# Nanobody variants against an ASCH domain-containing protein

The nanobody covered a mixed surface of helices, strands and loops on its target, an ASCH domain-containing protein, where tyrosines and other hydrophobic side chains lay among acidic and basic patches.

Target sequence: MKYNMNLNNGPFKSIKNGTKVIELRLNDEKRKLLKVGDEIEFTNRDTNEKLLVDIINLYNYASFDELYKHFDKIEMGYTADEVADPKDMETYYSKEEQEKYGVLGIKIKVKSRR

Starting nanobody: QWQLVESGGGLVQAGGSLRLSCTASGFTFSSYWMGWYRQTAGNEREWVAFIYRGGSTDYADSVKGRFTISRDNAKNTVYLQMNSLKPEDTAVYYCAAEAPPSFGTDDGRGRYWGQGTPVTVSS

Structure prediction before any mutation:
């Protein structure tokens, strides 16, 4: 299956250059359909550039507090001089939403022939 | 409650310089990634420059070497120094704030926008 998702320019560029390999989402109804081996086409919300990736693995956790214990900050899209704080994700997904749906780490690999 | 206010726009001759400022309130400025965007007549908004909360920067190819983004967390302000301006830099410039490290929704939640400041570069 191929899915379409939007990203802001920052995370998009980090995925494109290979430093961010874990995308962070609520495990909502749309994300529950994802399976290892599926494809995602990301659209850069700010530039409209598209990027095709394979789903390598899926990691379910109860919250971003728990998810952050399992991945390096660079893999998640932070810069080296930042502190990774799961509270950053509360801007996007409330604690109530996280408790209701759970959260998903999506491990991806950019599909590039060149 | 939250607010981003751009200033410093105006009319300038080609080859000139302008410094844009964007002052934030109502949120913890130092925790956010900051960016500048612009929109020209008849076109969609385009990204210009980005500064991470740790100070690392990134630029669109069209402005590299001419524009410099910086931030002053003590003043809750992000700047865009625009040098060697060209008529094609004419646009309304917007600042934006977004929480790291990921954009978690398809609808763009978690990004705040300013009102914009117009810049006109005459030939």
């Amino acid at each position: 299956m191929k899915y379409n998702m939007n990203l802001n320019n920052g995370p998009f560029k980090s995925i494109k250059n290979g430093t961010k390999v874990i995308e962070l989402r609520l495990n909502d109804e749309k994300r529950k359909l994802l399976k290892v081996g599926d494809e995602i086409e990301f659209t850069n919300r700010d530039t409209n550039e598209k990027l095709l990736v394979d789903i390598i693995n899926l990691y379910n956790y109860a919250s971003f507090d728990e998810l952050y214990k399992h991945f390096d900050k660079i893999e998640m899209g932070y810069t080296a001089d930042e502190v990774a704080d799961p509270k950053d994700m509360e801007t996007y997904y409330s604690k109530e939403e996280q408790e209701k749906y759970g959260v998903l780490g999506i491990k991806i690999k950019v599909k590039s022939r060149r | 409650q939250w607010q981003l206010v751009e200033s410093g726009g105006g009319l300038v001759q080609a080859g000139g310089s302008l410094r844009l400022s964007c002052t934030a309130s109502g949120f913890t400025f130092s925790s956010y990634w900051m960016g500048w965007y612009r929109q020209t007549a008849g076109n969609e908004r385009e990204w210009v420059a980005f500064i991470y909360r740790g100070g690392s920067t990134d630029y669109a190819d069209s402005v590299k070497g001419r524009f410099t983004i910086s931030r002053d967390n003590a003043k809750n302000t992000v700047y865009l120094q625009m040098n060697s301006l060209k008529p094609e830099d004419t646009a309304v410039y917007y600042c934006a704030a977004e929480a790291p490290p990921s954009f978690g929704t398809d609808d763009g939640r978690g990004r705040y926008w300013g009102q914009g400041t117009p810049v006109t570069v005459s030939s």

Numbering is sequential along each chain and follows no antibody scheme. All structures and binding changes here were computed, not measured.

At the start, the binder's CDR3 made most of the contacts, with P101 against a hydrophobic patch and D106 paired with target R25, K30 and R31. In CDR2, R53 formed salt bridges with target E82 and D88. Each round edited the current lead, initially this design.

## 1. P100M/R109Q

With P100M/R109Q in CDR3, predicted binding was about the same, and the current lead stayed. Methionine kept proline's contact with target Y78 and traded D88 for E82. Glutamine lost arginine's salt bridge to target E97 and hydrogen bond to the Y92 backbone, suggesting that these were dispensable.

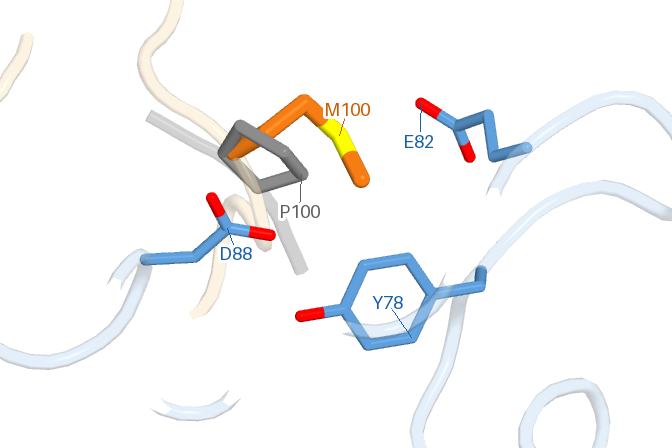
P100M near target Y78, E82 and D88, with the old side chain gray, the new one orange and target residues blue. The close-ups each come from a single predicted structure, whose polar contacts are dashed; the text counts only contacts that most of the models share.

## 2. S102Y/R111N

When S102Y/R111N went into CDR3, predicted affinity held, and neither edit was kept. Tyrosine rested on target P11, which serine had only grazed, while asparagine replaced the salt bridge to target D46 with a hydrogen bond. Gain and loss may have cancelled.

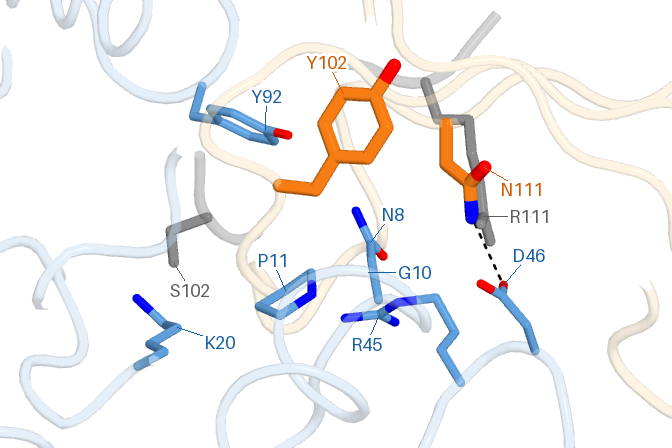
S102Y/R111N with target N8, P11 and D46.

## 3. Y52R/D58T

With Y52R/D58T in CDR2, the binder was expected to bind less tightly. Arginine preserved the contact with target T79 and added hydrogen bonds to S14 and the G77 backbone. Threonine, however, gave up aspartate's salt bridge to target K13, one plausible cost of this discarded pair.

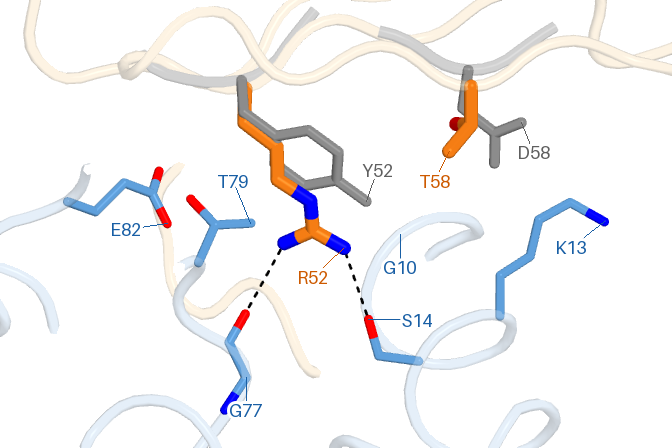
Y52R/D58T with target K13, S14, G77 and T79.

## 4. G54S

The CDR2 variant G54S gave a predicted loss of affinity. Serine hydrogen-bonded to target D81, which glycine had scarcely reached, so the contacts did not explain the loss.

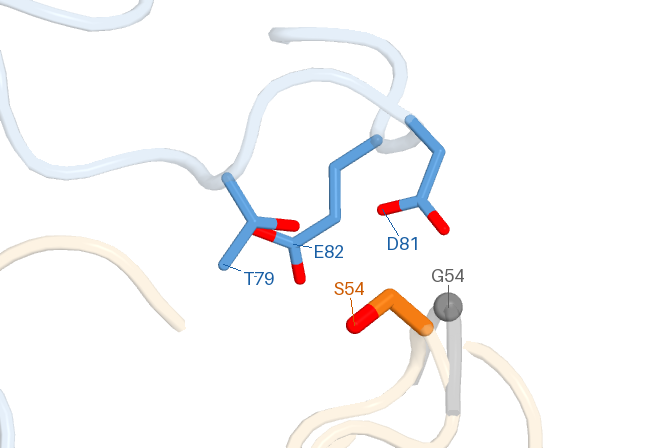
G54S beside target T79, D81 and E82.

## 5. E98M

For E98M in CDR3, computed binding moved downward. Glutamate had lain against target N8, whereas methionine hardly met it. The target's amide may prefer a polar neighbour.

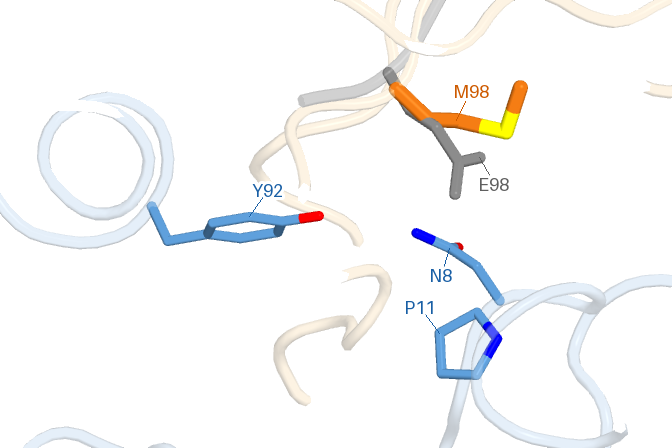
E98M near target N8, P11 and Y92.

## 6. S56N/E98F

With S56N/E98F in place, predicted binding was far weaker than for the current lead. In CDR2, asparagine only brushed target D81, as serine had. Phenylalanine kept the contact with target N8, but its ring offered no polar group. This fitted a preference for glutamate at 98, though S56N could have contributed.

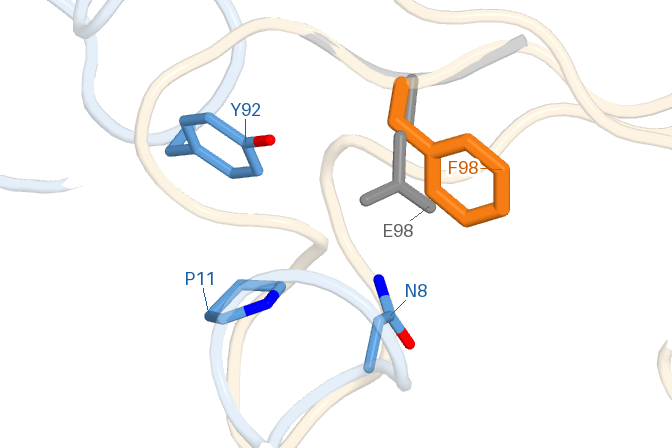
E98F near target N8, P11 and Y92.

## 7. Y32F

When Y32F went into CDR1, predicted affinity rose, and the variant became the current lead. Tyrosine had made only glancing contact with target T91, while phenylalanine packed against it. Removing the hydroxyl probably let the ring settle closer.

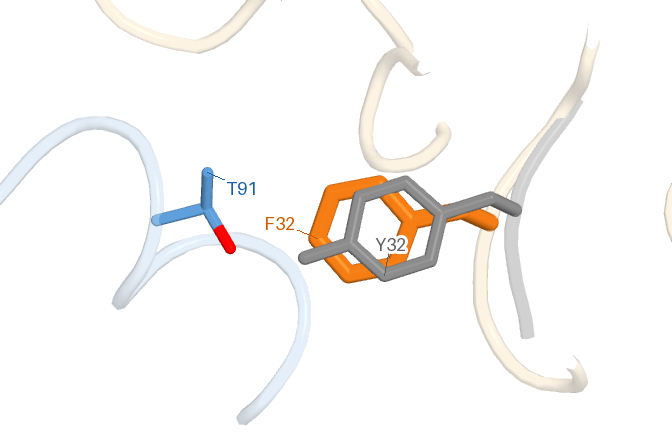
Y32F beside target T91.

## 8. S102G/F103D

With S102G/F103D in CDR3, the binder was expected to bind more tightly, and both edits were carried forward. Glycine gave up serine's hydrogen bonds to target N8 and Y92. Phenylalanine had lain against target E23, L24 and M89. Aspartate formed a salt bridge with target R25 and a hydrogen bond with Y93, despite the nearby negative charge of E23. Those polar partners may explain the gain, though neither edit was tested alone.

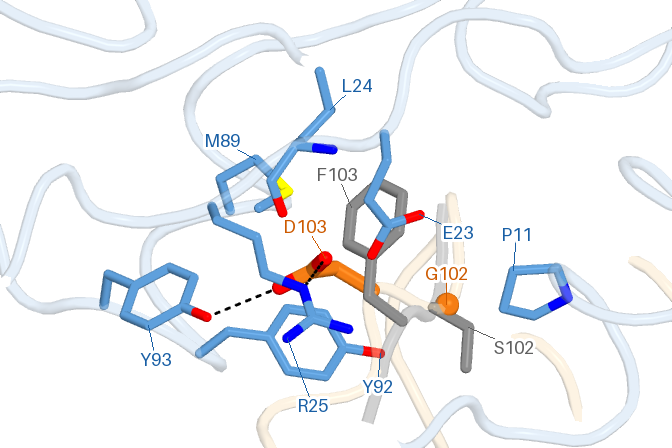
S102G/F103D among target E23, R25, M89, Y92 and Y93.

## 9. P101N/D103S

The variant P101N/D103S showed a predicted affinity loss. Proline had nestled against target L24, G77, Y78 and M89; asparagine kept Y78 and bonded to the M76 backbone. Serine hydrogen-bonded to target E23 and R25 but could form no salt bridge. The new bonds apparently did not repay the lost packing and charge pairing.

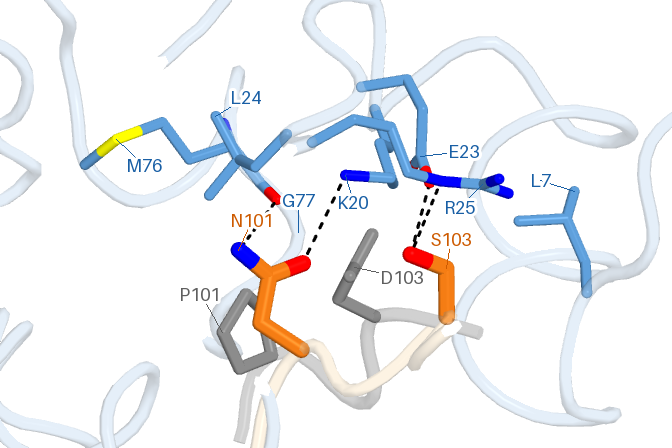
P101N/D103S with target E23, L24, R25 and M76.

## 10. A99P/G102S

For A99P/G102S, computed binding stayed level, leaving the current lead unchanged. Proline reproduced alanine's contacts with target D88, T91 and Y92, including its backbone hydrogen bond to Y92. Serine, like glycine, only skimmed the target.

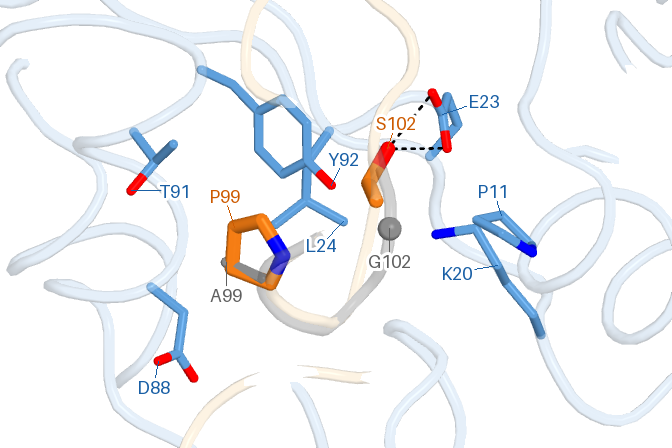
A99P/G102S with target P11, D88, T91 and Y92.

## 11. G102L/R111Q

With G102L/R111Q in place, modelled binding was far weaker. Leucine added packing against target P11 and Y92, while glutamine reduced the salt bridge with target D46 to a hydrogen bond. Binder E98 also lost its hydrogen bond to target N8. Similar edits had been tolerated in round 2, so side-chain shape or the altered loop around them may have mattered.

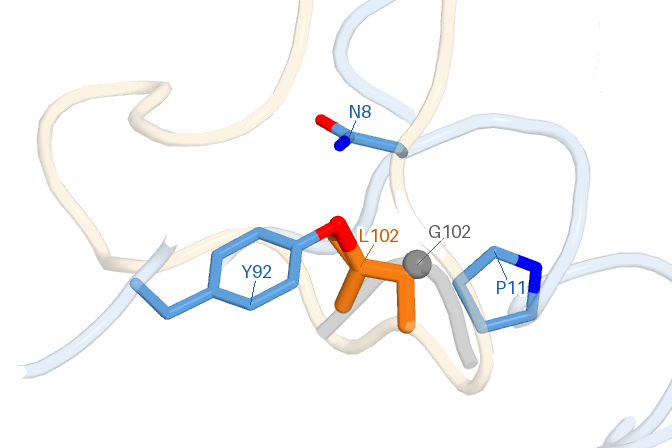
G102L near target N8, P11 and Y92.

## 12. P101F/D103F

When P101F/D103F went into the binder, predicted affinity fell sharply. The ring at 101 reached target Y78 and M89 but lost L24 and G77. The ring at 103 exchanged polar bonds to target R25 and Y93 for mostly hydrophobic contact. Larger nonpolar groups seemed a poor substitute for the original fit.

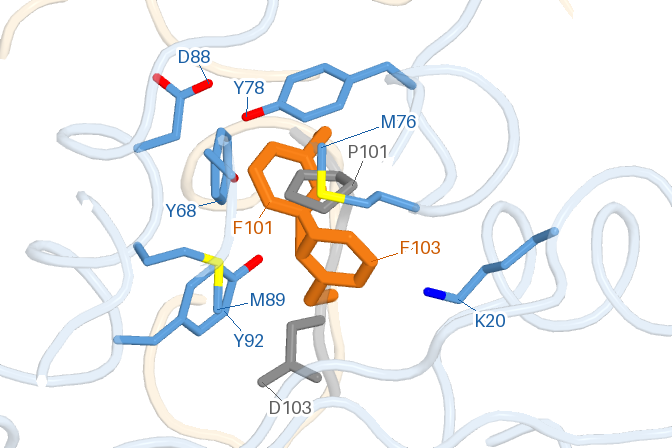
P101F/D103F with target Y78, M89 and Y92.

## 13. R109T

With R109T, the binder was expected to bind about as tightly, and the edit was not kept. Threonine lost arginine's links to target Y92, Y93 and E97. As in round 1, the salt bridge to E97 appeared to add little.

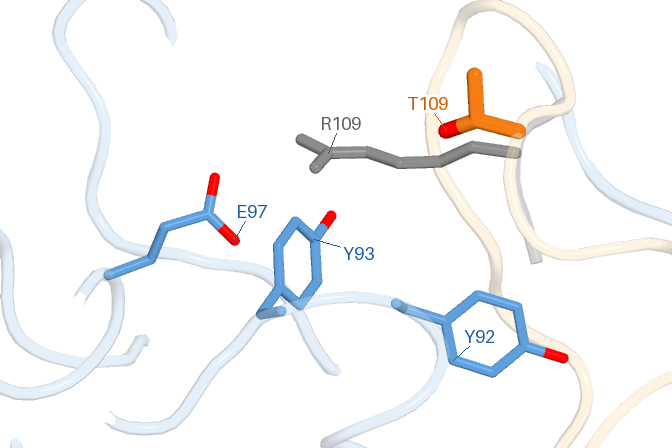
R109T near target Y92, Y93 and E97.

## 14. G102S/G110H

The CDR3 variant G102S/G110H brought a predicted affinity gain and became the current lead. Both glycines had made little contact. Serine now met target P11 and hydrogen-bonded to E23, while histidine lay against target Y92 and bonded to the T91 backbone. Binder D103 also no longer sat close to the like charge of target E23. G102S had brought no gain alongside A99P, which hinted at a role for histidine without isolating it.

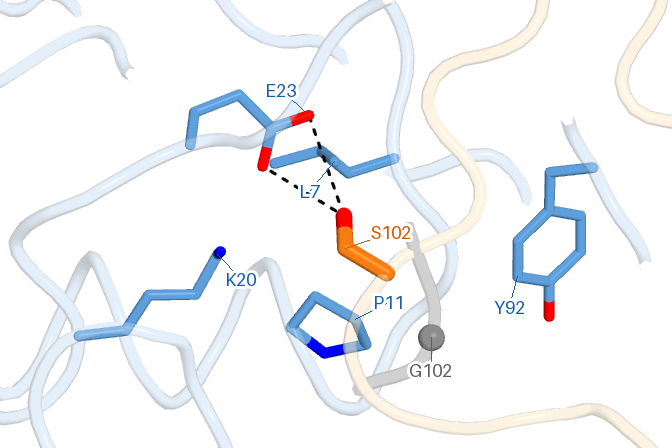
G102S near target P11, E23 and Y92.

## 15. D103W/T105F

For D103W/T105F in CDR3, computed binding moved steeply downward. In the current lead, D103 formed a salt bridge with target R45; tryptophan instead lay against target L7, P11, I15, K20 and E23. Phenylalanine at 105 lost a backbone hydrogen bond to target Y93. Broader packing apparently could not replace these polar anchors.

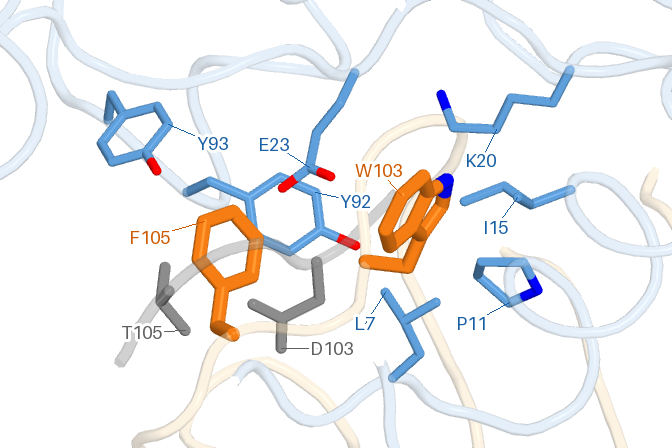
D103W/T105F with target L7, P11, I15, E23 and Y93.

## 16. P101G/H110G

With P101G/H110G in place, predicted binding was weaker than for the current lead. Glycine at 101 left the patch around target Y78 and M89 nearly untouched, and glycine at 110 surrendered histidine's hold on target T91 and Y92. Lost packing and a floppier loop could both have contributed.

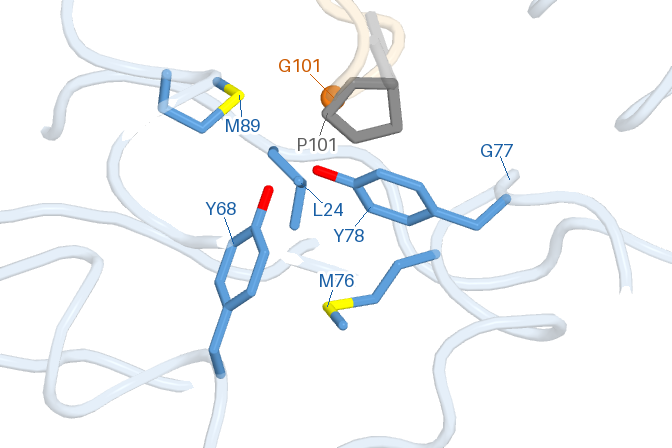
P101G among target L24, G77, Y78 and M89.

## 17. W33S/D103I

When W33S/D103I went in, predicted affinity dropped a long way. In CDR1, serine lost tryptophan's packing against target P11 and E82 and its hydrogen bond to E82. Isoleucine could not pair with target R45. The binder also shifted on the target, and its P101 lost much of its packing, so the damage probably spread beyond the edited sites.

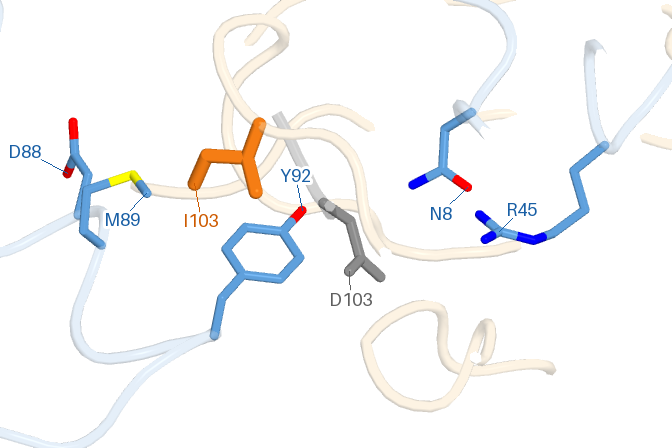
D103I with target R45, M89 and Y92.

## 18. G54N/G55T

With G54N/G55T in CDR2, the binder was expected to bind about as tightly, and the current lead stayed. Asparagine added a hydrogen bond to the backbone of target D81, which threonine only grazed. Binder S56 lost its own bond to D81, possibly an even trade.

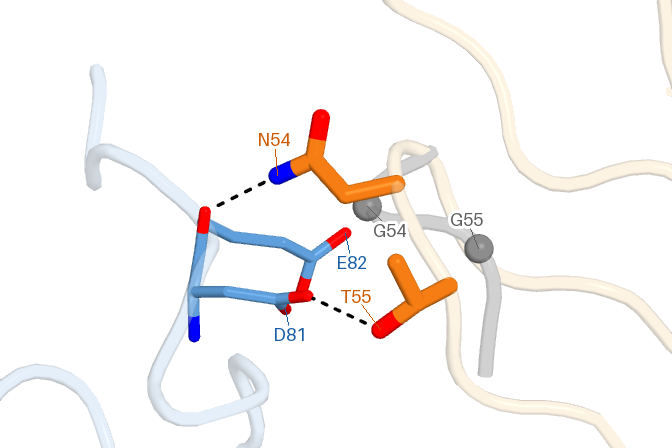
G54N/G55T beside target D81 and E82.

## What this target wants

The best design came from round 14 and was predicted to bind far better than the start. It carried Y32F/F103D/G110H, with position 102 back at serine.

Final nanobody: QWQLVESGGGLVQAGGSLRLSCTASGFTFSSFWMGWYRQTAGNEREWVAFIYRGGSTDYADSVKGRFTISRDNAKNTVYLQMNSLKPEDTAVYYCAAEAPPSDGTDDGRHRYWGQGTPVTVSS

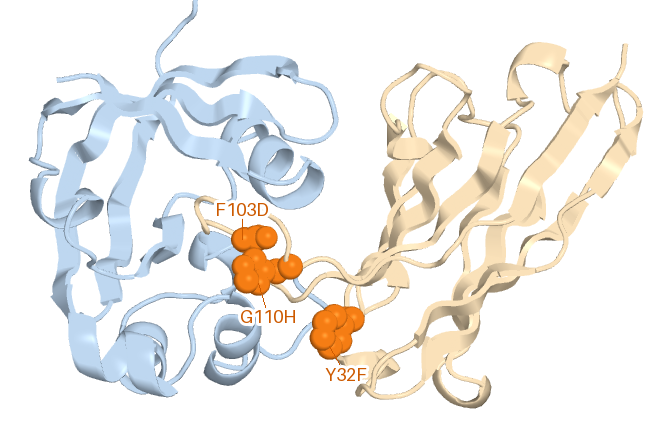
The final complex, with the target pale blue, the binder pale orange and side chains that differ from the start as orange spheres.

The predictions favored a CDR3 combining compact packing with well-placed polar groups: proline at 101 against target L24, Y78 and M89, aspartate at 103 near target R25 or R45, and histidine at 110 against target T91 and Y92. These preferences came from paired edits. Single edits gave cleaner support for phenylalanine at 32 beside target T91, glutamate over methionine at 98 beside target N8, and glycine over serine at 54.

Around this core, the favored design kept W33 and R53 on target E82, D58 on target K13, D106 on target K30 and R31, and R111 on target D46, although R53 and D106 were never varied. Binder position 109 tolerated shorter polar side chains, and 99 accepted proline.

The predictions argued against hydrophobic side chains at 98 or 103, against replacing P101, and against shrinking W33. They favored added contacts mainly where the existing packing and the key charge pairs survived.